Mutating a minibinder against a Myxococcia DUF2255 protein

The target is a DUF2255 family protein from Myxococcia, possibly a single domain of it. All structures and binding outcomes here are computed predictions, and none has been measured in an experiment.

Target sequence: MRSFASMLFVAGLACASGPVPVAQEPIDWRAVDDRRSLHIVTVDPDGDERVTRIWVAIVDGEGTLRTGDSRWWQNLERDPNCRIRLLGIEYPVRVEFVMEHEEKARIDDAFVEKYGWLERILFRQERGETHENYARLHRGEVP

Starting binder: GRIVRMLFDALPEEMREFPERPPNRGERREFLRDLRAVAERMLEQAARNGPLSAAEIRELERAYDDADSLLNQV

Predicted complex (target, then binder):
């Protein structure tokens, strides 16, 4: 069993100055589902890392995301390899762009279930049509 | 619940109206910026002398985090 406590302890100290450790194991999406947000780490055109707090919902045991045409999404369009940061540890992730309407609709259903009242107020379009961009999050290559 | 109502009541009047049509991107961004600002203000007041329970403080923190996160996704 990996020592996540040791990795989290180092990452906690790294919040002051050091690098963020990269996990060898894939993210456990079931353990993440109770969290309201996490961070995605993408790379800007100048090579700088962009750390963005986002919502994620679970469909078929995998993380999914939705967004408008944001800067971090443009980064993913250039390079779909990124990292998810959770509790001071980063997990390599490869983004799959979702194009099928019914898959988008199932993602919208998951966000409505997880996030409730804000979804009902702000995103009242038909299922699968609430956002410009949808994605699934797959395990990425470990460095 | 109580915290959601307090947050909603503290928003500017124009942000408390929800037309039948879905809000556009600009309207969503303005709503979320205002919600984040109100939640932050209420947390600061609670830290000073507010009578909010630990559970109510967590609801405010959740509202702040939800608004902040969604601003990155609209």
């Amino acid at each position: 069993m990996r020592s996540f406590a040791s990795m989290l302890f180092v990452a906690g100290l790294a919040c002051a100055s050091g690098p963020v450790p990269v996990a060898q194991e894939p993210i456990d999406w079931r353990a993440v589902d109770d969290r309201r947000s996490l961070h995605i780490v993408t790379v800007d055109p100048d090579g700088d890392e962009r750390v963005t707090r986002i919502w994620v919902a679970i469909v078929d045991g995998e993380g999914t995301l939705r967004t408008g045409d944001s800067r971090w999404w443009q980064n993913l369009e250039r390079d779909p390899n990124c990292r998810i940061r959770l509790l001071g540890i980063e997990y390599p992730v490869r983004v799959e762009f979702v194009m099928e309407h019914e898959e988008k609709a199932r993602i919208d259903d998951a966000f409505v279930e997880k996030y409730g009242w804000l979804e009902r107020i702000l995103f009242r379009q038909e299922r699968g049509e609430t956002h410009e961009n949808y994605a699934r999050l797959h395990r990425g290559e470990v460095p | 619940g109580r915290i959601v109502r307090m947050l909603f009541d503290a928003l500017p009047e124009e942000m408390r109206e929800f037309p039948e049509r879905p809000p556009n991107r600009g309207e969503r961004r303005e709503f979320l910026r205002d919600l984040r600002a109100v939640a932050e203000r209420m947390l600061e007041q609670a830290a000073r002398n507010g009578p909010l329970s630990a559970a109510e403080i967590r609801e405010l923190e959740r509202a702040y985090d939800d608004a902040d996160s969604l601003l990155n996704q609209v």

The 74-residue binder has three helices. Helices 1 and 2 and the loop between them cover a hydrophobic target patch of Trp117, Ile121, Leu122 and Phe123, with the loop reaching target Arg124 and Gln125. Helix 3 and the tail lie along the target's Thr52 to Trp55, and binder aspartates form salt bridges with target Arg36 and Arg53. Every mutation is in the binder, and each candidate is built from and compared with the best design so far.

How does Pro23Asp affect recognition of the target?

Result: Predicted recognition suffers. The loop proline rests against target Leu122, whereas aspartate only grazes target Gln125. Trading a nonpolar ring for a charge probably suits this greasy spot poorly.

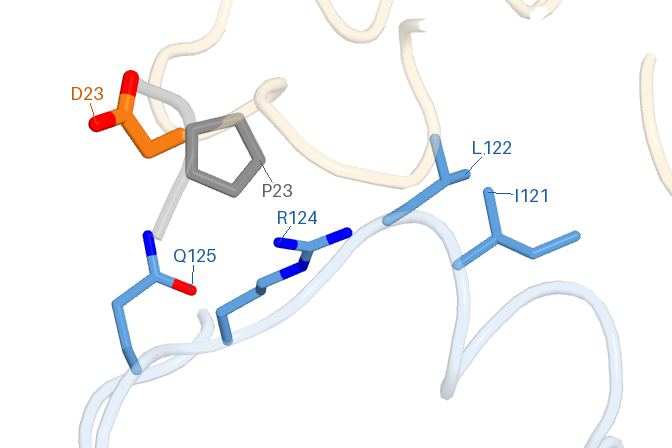
Pro23Asp near target Leu122 and Gln125, with the old side chain gray, the new one orange and target residues blue. In every panel, a dashed line is a polar contact in that particular model; the text goes by what most predictions agree on, which may be fewer bonds.

How does binding shift, if at all, with Phe18Ile?

Result: Predicted binding hardly shifts. Isoleucine gives up the loop phenylalanine's contact with target Ile121 and just brushes target Arg124. The lost contact has no clear cost here, but the mutation is not kept.

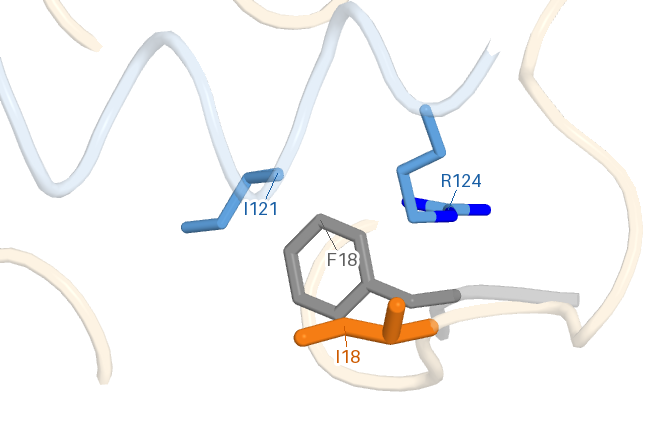
Phe18Ile with target Ile121 and Arg124.

Gain, loss or no change from Ser69Ala?

Result: A predicted gain. This helix 3 position sits against target Arg53 and Ile54 before and after, while binder Asp66 adds a backbone hydrogen bond to target Trp55 and trades target Leu118 for Tyr115. Alanine favors a helix and avoids burying a hydroxyl, which may explain the benefit. Ser69Ala is carried forward.

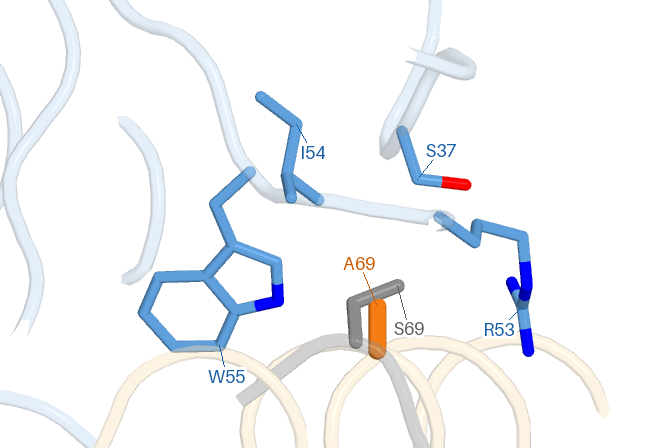
Ser69Ala beside target Arg53, Ile54 and Trp55.

Does the Leu70Ala variant gain or lose affinity?

Result: It loses predicted affinity. Leucine in helix 3 spans target Trp55 and Phe123, but alanine reaches only Trp55. In this setting, the lost aromatic contact may be the cost.

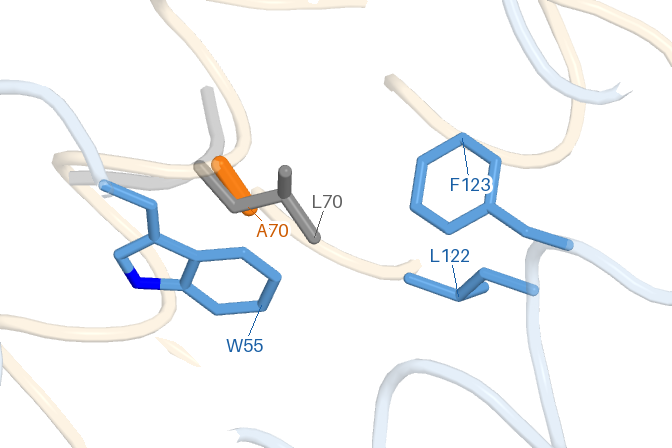
Leu70Ala with target Trp55, Leu122 and Phe123.

How would binding shift if the binder took on Glu20Gln, Asn72Ser and Val74Leu?

Result: It would be expected to weaken. Ser72 keeps the asparagine's hydrogen bonds to target Arg53 and Trp72 but no longer rests on target Thr52. Leu74 adds a backbone bond to target Gly68, and loop position 20 stays marginal. The binder's loop also loses contacts with target Ile121 and Arg124, so no single cause stands out.

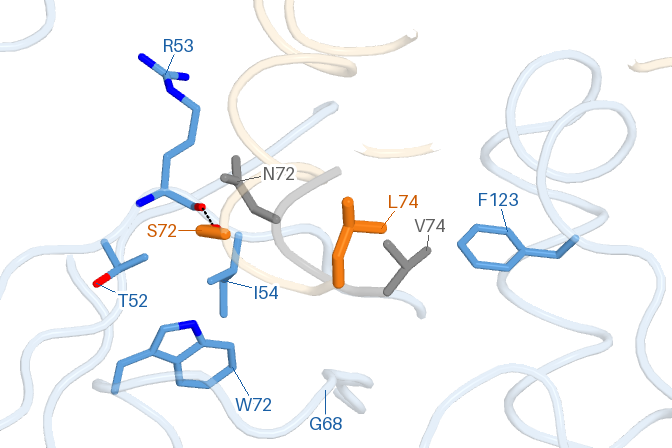
Asn72Ser and Val74Leu near target Thr52, Arg53, Gly68 and Trp72.

What is the likely effect of Pro22Ile, Glu40Leu and Leu70Ala?

Result: A large predicted gain in binding. Ile22 lies against target Arg124 and Gln125 as proline did, Leu40 in helix 2 stays off the target, and Ala70 again loses target Phe123. However, binder Val74 now covers Phe123, and binder Leu7 and Phe8 settle onto target Trp117.

Since Leu70Ala alone was unfavorable, the gain presumably depends on one or both of its companions, perhaps through a resettling of the helices. All three are carried forward into the new best design so far.

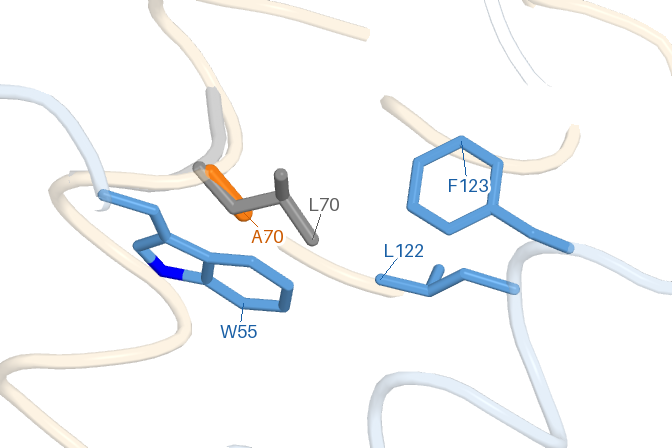
Leu70Ala, one of this candidate's mutations, with target Trp55 and Phe123.

What does Arg28Phe do to recognition?

Result: Predicted recognition suffers badly. Arginine in helix 2 lies across target Leu122 and Phe123, hydrogen bonding to the Leu122 backbone and to target Gln125. Phenylalanine cannot make those bonds, a plausible reason why the binder can no longer be placed reliably.

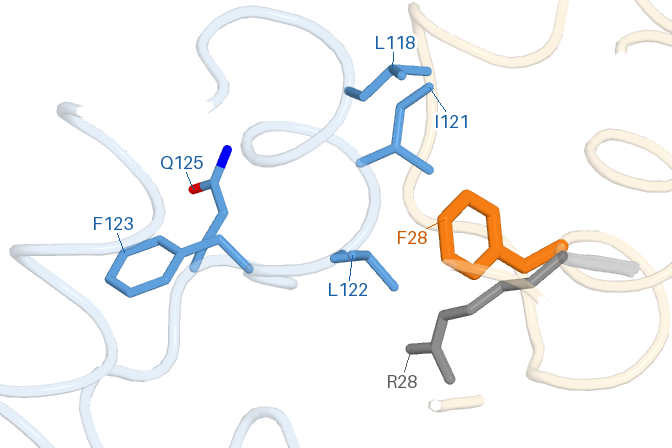
Arg28Phe with target Leu122, Phe123 and Gln125.

Which way does binding shift with Arg28Gln, Leu35Ala and Ala70Val?

Result: It shifts far downward in the prediction. Gln28 keeps the bond to target Leu122's backbone but misses target Gln125. Ala35 in helix 2 falls short of target Trp117, which binder Phe8 also leaves. Val70 regains target Phe123, apparently too little to offset the thinner hydrophobic cover.

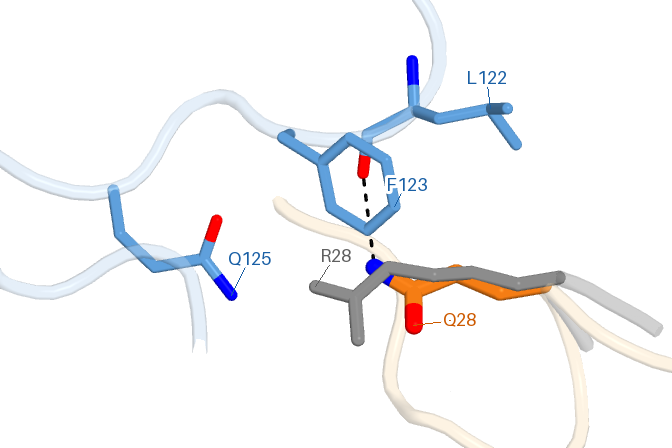
Arg28Gln with target Leu122, Phe123 and Gln125.

Gain, loss or no change from Glu20Gln, Ala67Ile and Ala70Met?

Result: A large predicted loss. Met70 extends beyond target Trp55 to Leu118, Leu122 and Phe123, Ile67 grazes target Trp117 and Leu118, and Gln20 loses a faint touch on target Arg124. Meanwhile binder Leu7 and Phe8 lift off Trp117. Extra bulk on helix 3 may displace packing elsewhere.

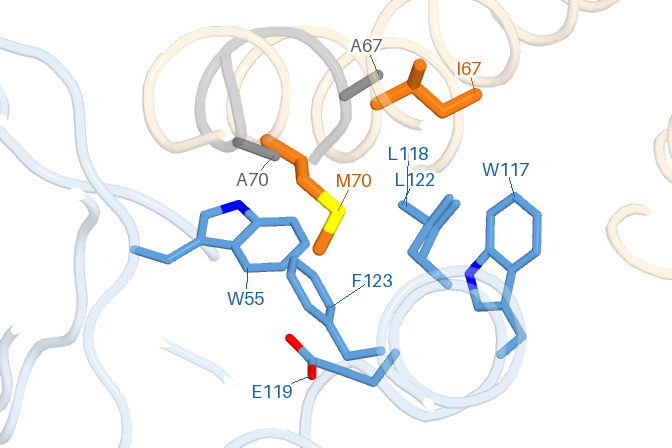
Ala70Met and Ala67Ile among target Trp55, Trp117, Leu118, Leu122 and Phe123.

Is affinity gained or lost with Phe8Ala, Pro23Asn and Asn72Arg?

Result: Much of the predicted affinity is lost, and no dependable bound arrangement emerges. Ala8 removes a helix 1 ring from target Trp117 and Ile121, Asn23 replaces a proline that only skimmed the target, and Arg72 puts a positive charge where asparagine bonded to target Arg53's backbone. Any of these could contribute.

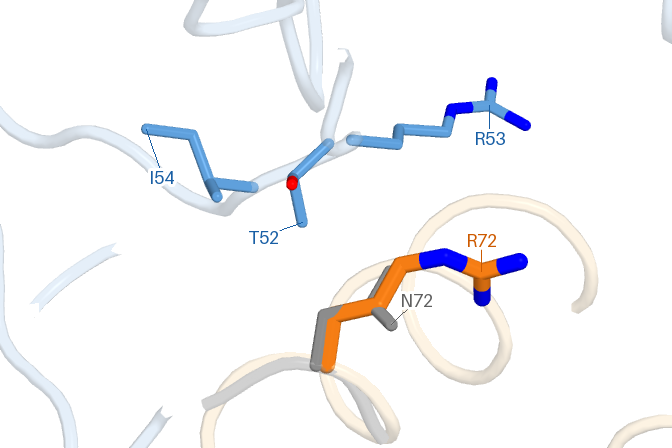
Asn72Arg beside target Thr52, Arg53 and Ile54.

How would binding respond to Ile22Pro, Arg62Gln and Ala70Leu?

Result: It would be expected to weaken greatly. Pro22 holds the same target contacts as isoleucine, and Leu70 recovers target Phe123. Gln62 in helix 3 stays against target Arg36 without the like-charge pairing. Yet binder Leu7 leaves target Trp117 and binder Leu32 leaves target Leu118, hinting that the two reversions undo some of the earlier fit.

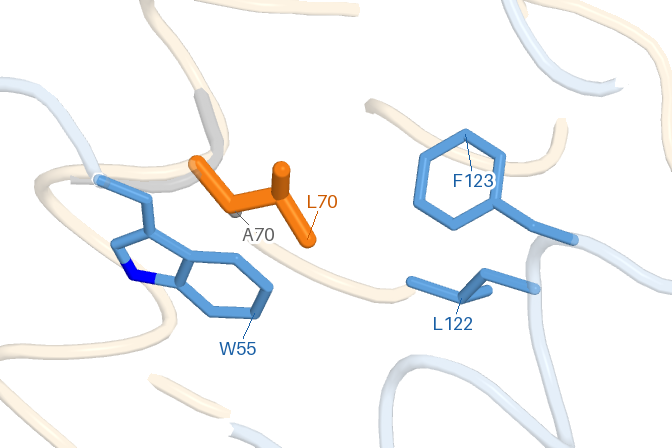
Ala70Leu with target Trp55, Leu122 and Phe123.

What is likely to follow from Leu32Ile, Glu44Asp and Arg62Gln?

Result: A large predicted loss in binding. Leu32 in helix 2 touches target Leu118 and Leu122, while isoleucine keeps only Leu122. Asp44 is off the interface, and Gln62 again removes the like charge beside target Arg36. Isoleucine and aspartate suit helices less well than the residues they replace, which could also matter.

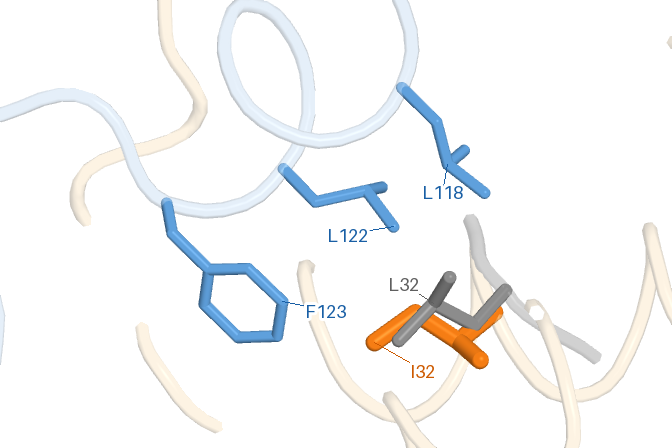
Leu32Ile with target Leu118, Leu122 and Phe123.

How well is the target recognised after Ile22Thr?

Result: Predicted recognition looks essentially the same. Threonine keeps the packing against target Arg124 and Gln125 and adds hydrogen bonds to both. These may merely repay the cost of stripping water from its hydroxyl. Ile22 stays.

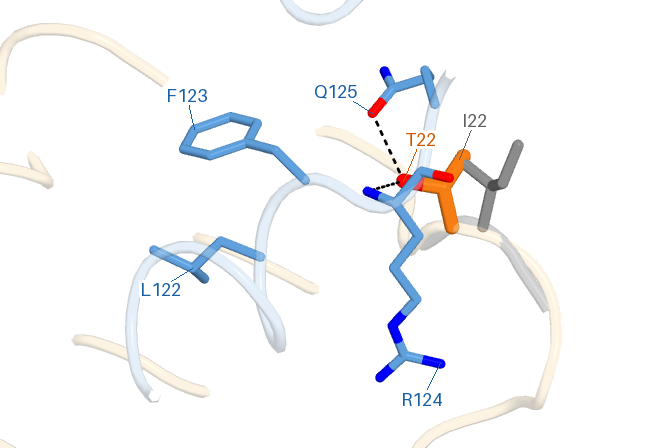
Ile22Thr against target Arg124 and Gln125.

Does binding shift with Phe8Asn, Glu61Asp and Tyr64Trp?

Result: It shifts far downward in the prediction. Asn8 abandons target Trp117 and Ile121, and binder Ile22 slips off the target too. On helix 3, Asp61 makes no steady contact and Trp64 only brushes target Arg53. The missing phenylalanine is a natural suspect, though it is not tested alone.

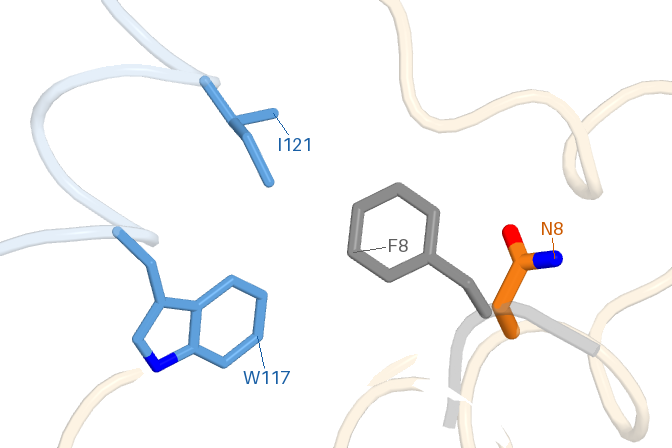
Phe8Asn with target Trp117 and Ile121.

Gain, loss or no change from Phe18Met?

Result: A large predicted loss. Methionine loses the contact with target Ile121, and binder Ile22 leaves target Arg124. Isoleucine earlier gave up Ile121 without clear harm, albeit in a different background, so that contact alone does not explain this result.

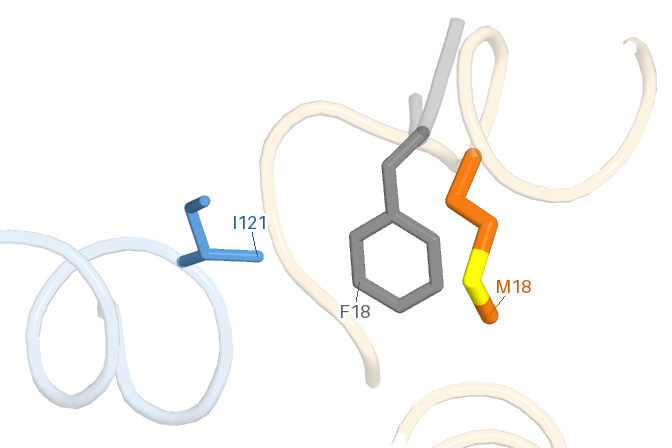
Phe18Met near target Ile121.

Does a variant with Leu7Arg, Ile22Val and Gln73Val gain or lose affinity?

Result: It loses predicted affinity. Arg7 drops leucine's contact with target Trp117, while Val22 packs much as isoleucine does. In the tail, Val73 touches target Ile54 but cannot replace glutamine's hydrogen bond to target Trp55's backbone. Either lost interaction could matter.

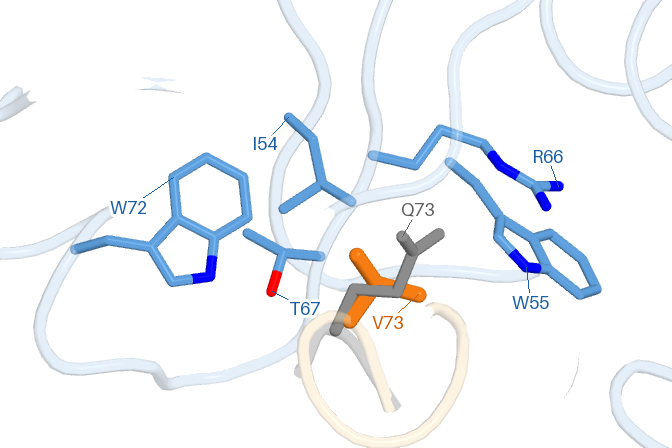
Gln73Val among target Ile54, Trp55 and Thr67.

How would binding change with Arg16Pro, Pro23Lys and Ala69Thr?

Result: It would be expected to weaken greatly. In the loop, Pro16 stays off the target and Lys23 only skims target Gln125. Thr69 adds a hydrogen bond to target Arg53 and contact with target Trp55, but binder Leu7 and Phe8 lose target Trp117. Crowding at position 69 or a reshaped loop might be responsible.

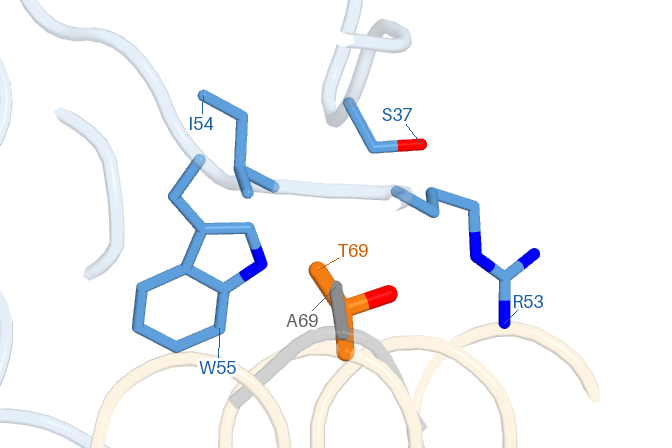
Ala69Thr beside target Arg53, Ile54 and Trp55.

What is the likely effect of Asp66Glu?

Result: A large predicted loss in binding. Glutamate keeps this helix 3 position's salt bridge to target Arg36 and backbone bond to target Trp55, but no longer packs against Trp55. Binder Leu7 also leaves target Trp117. The charge is unchanged, so the extra length probably spoils a close fit.

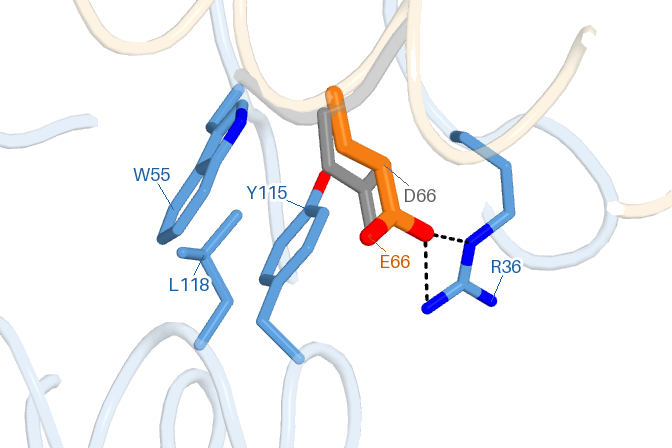
Asp66Glu among target Arg36, Trp55 and Tyr115.

What does Leu43Val mean for recognition?

Result: Predicted recognition suffers badly. Neither side chain at this helix 2 position steadily touches the target, yet binder Leu7, Asp65 and Gln73 each lose an interaction. Direct contacts offer no explanation; valine may disturb the binder's own helix or packing.

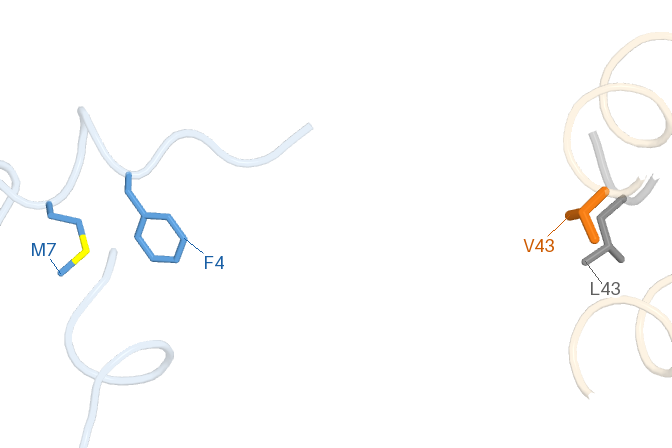
Leu43Val, with target Phe4 and Met7 drawn.

The best design overall carries Pro22Ile, Glu40Leu, Ser69Ala and Leu70Ala. It is predicted to bind far better than the start, with a confidently modelled interface.

Final binder: GRIVRMLFDALPEEMREFPERIPNRGERREFLRDLRAVALRMLEQAARNGPLSAAEIRELERAYDDADAALNQV

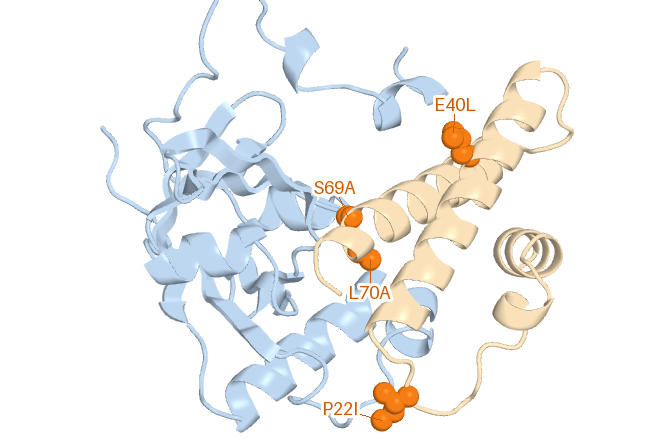
The final complex, with the target pale blue, the binder pale orange and side chains that differ from the start as orange spheres.

For this target, the predictions favor broad hydrophobic cover of its Trp117, Leu118, Ile121 and Leu122, supplied by binder Val4, Leu7, Phe8, Phe18, Phe31, Leu32 and Leu35. At the edge of that patch they favor binder Arg28, which both packs and hydrogen bonds, while binder position 22 accepts isoleucine or threonine.

Along the target's Thr52 to Trp55, the predictions favor a close fit: the short acid Asp66 facing target Arg36, alanine at binder position 69, and alanine at 70 when accompanied by Ile22 and Leu40. Binder Asp68 pairs with target Arg53, and binder Asn72 and Gln73 bond to the target's backbone.

The predictions argue against Asp23, Phe28, Met18, Glu66 and Val43 in the binder. Less certainly, since these changes come in groups, they argue against shrinking or making polar the residues over target Trp117, and against adding bulk to helix 3. Extra local contacts repeatedly accompany weaker predicted binding when packing elsewhere is lost.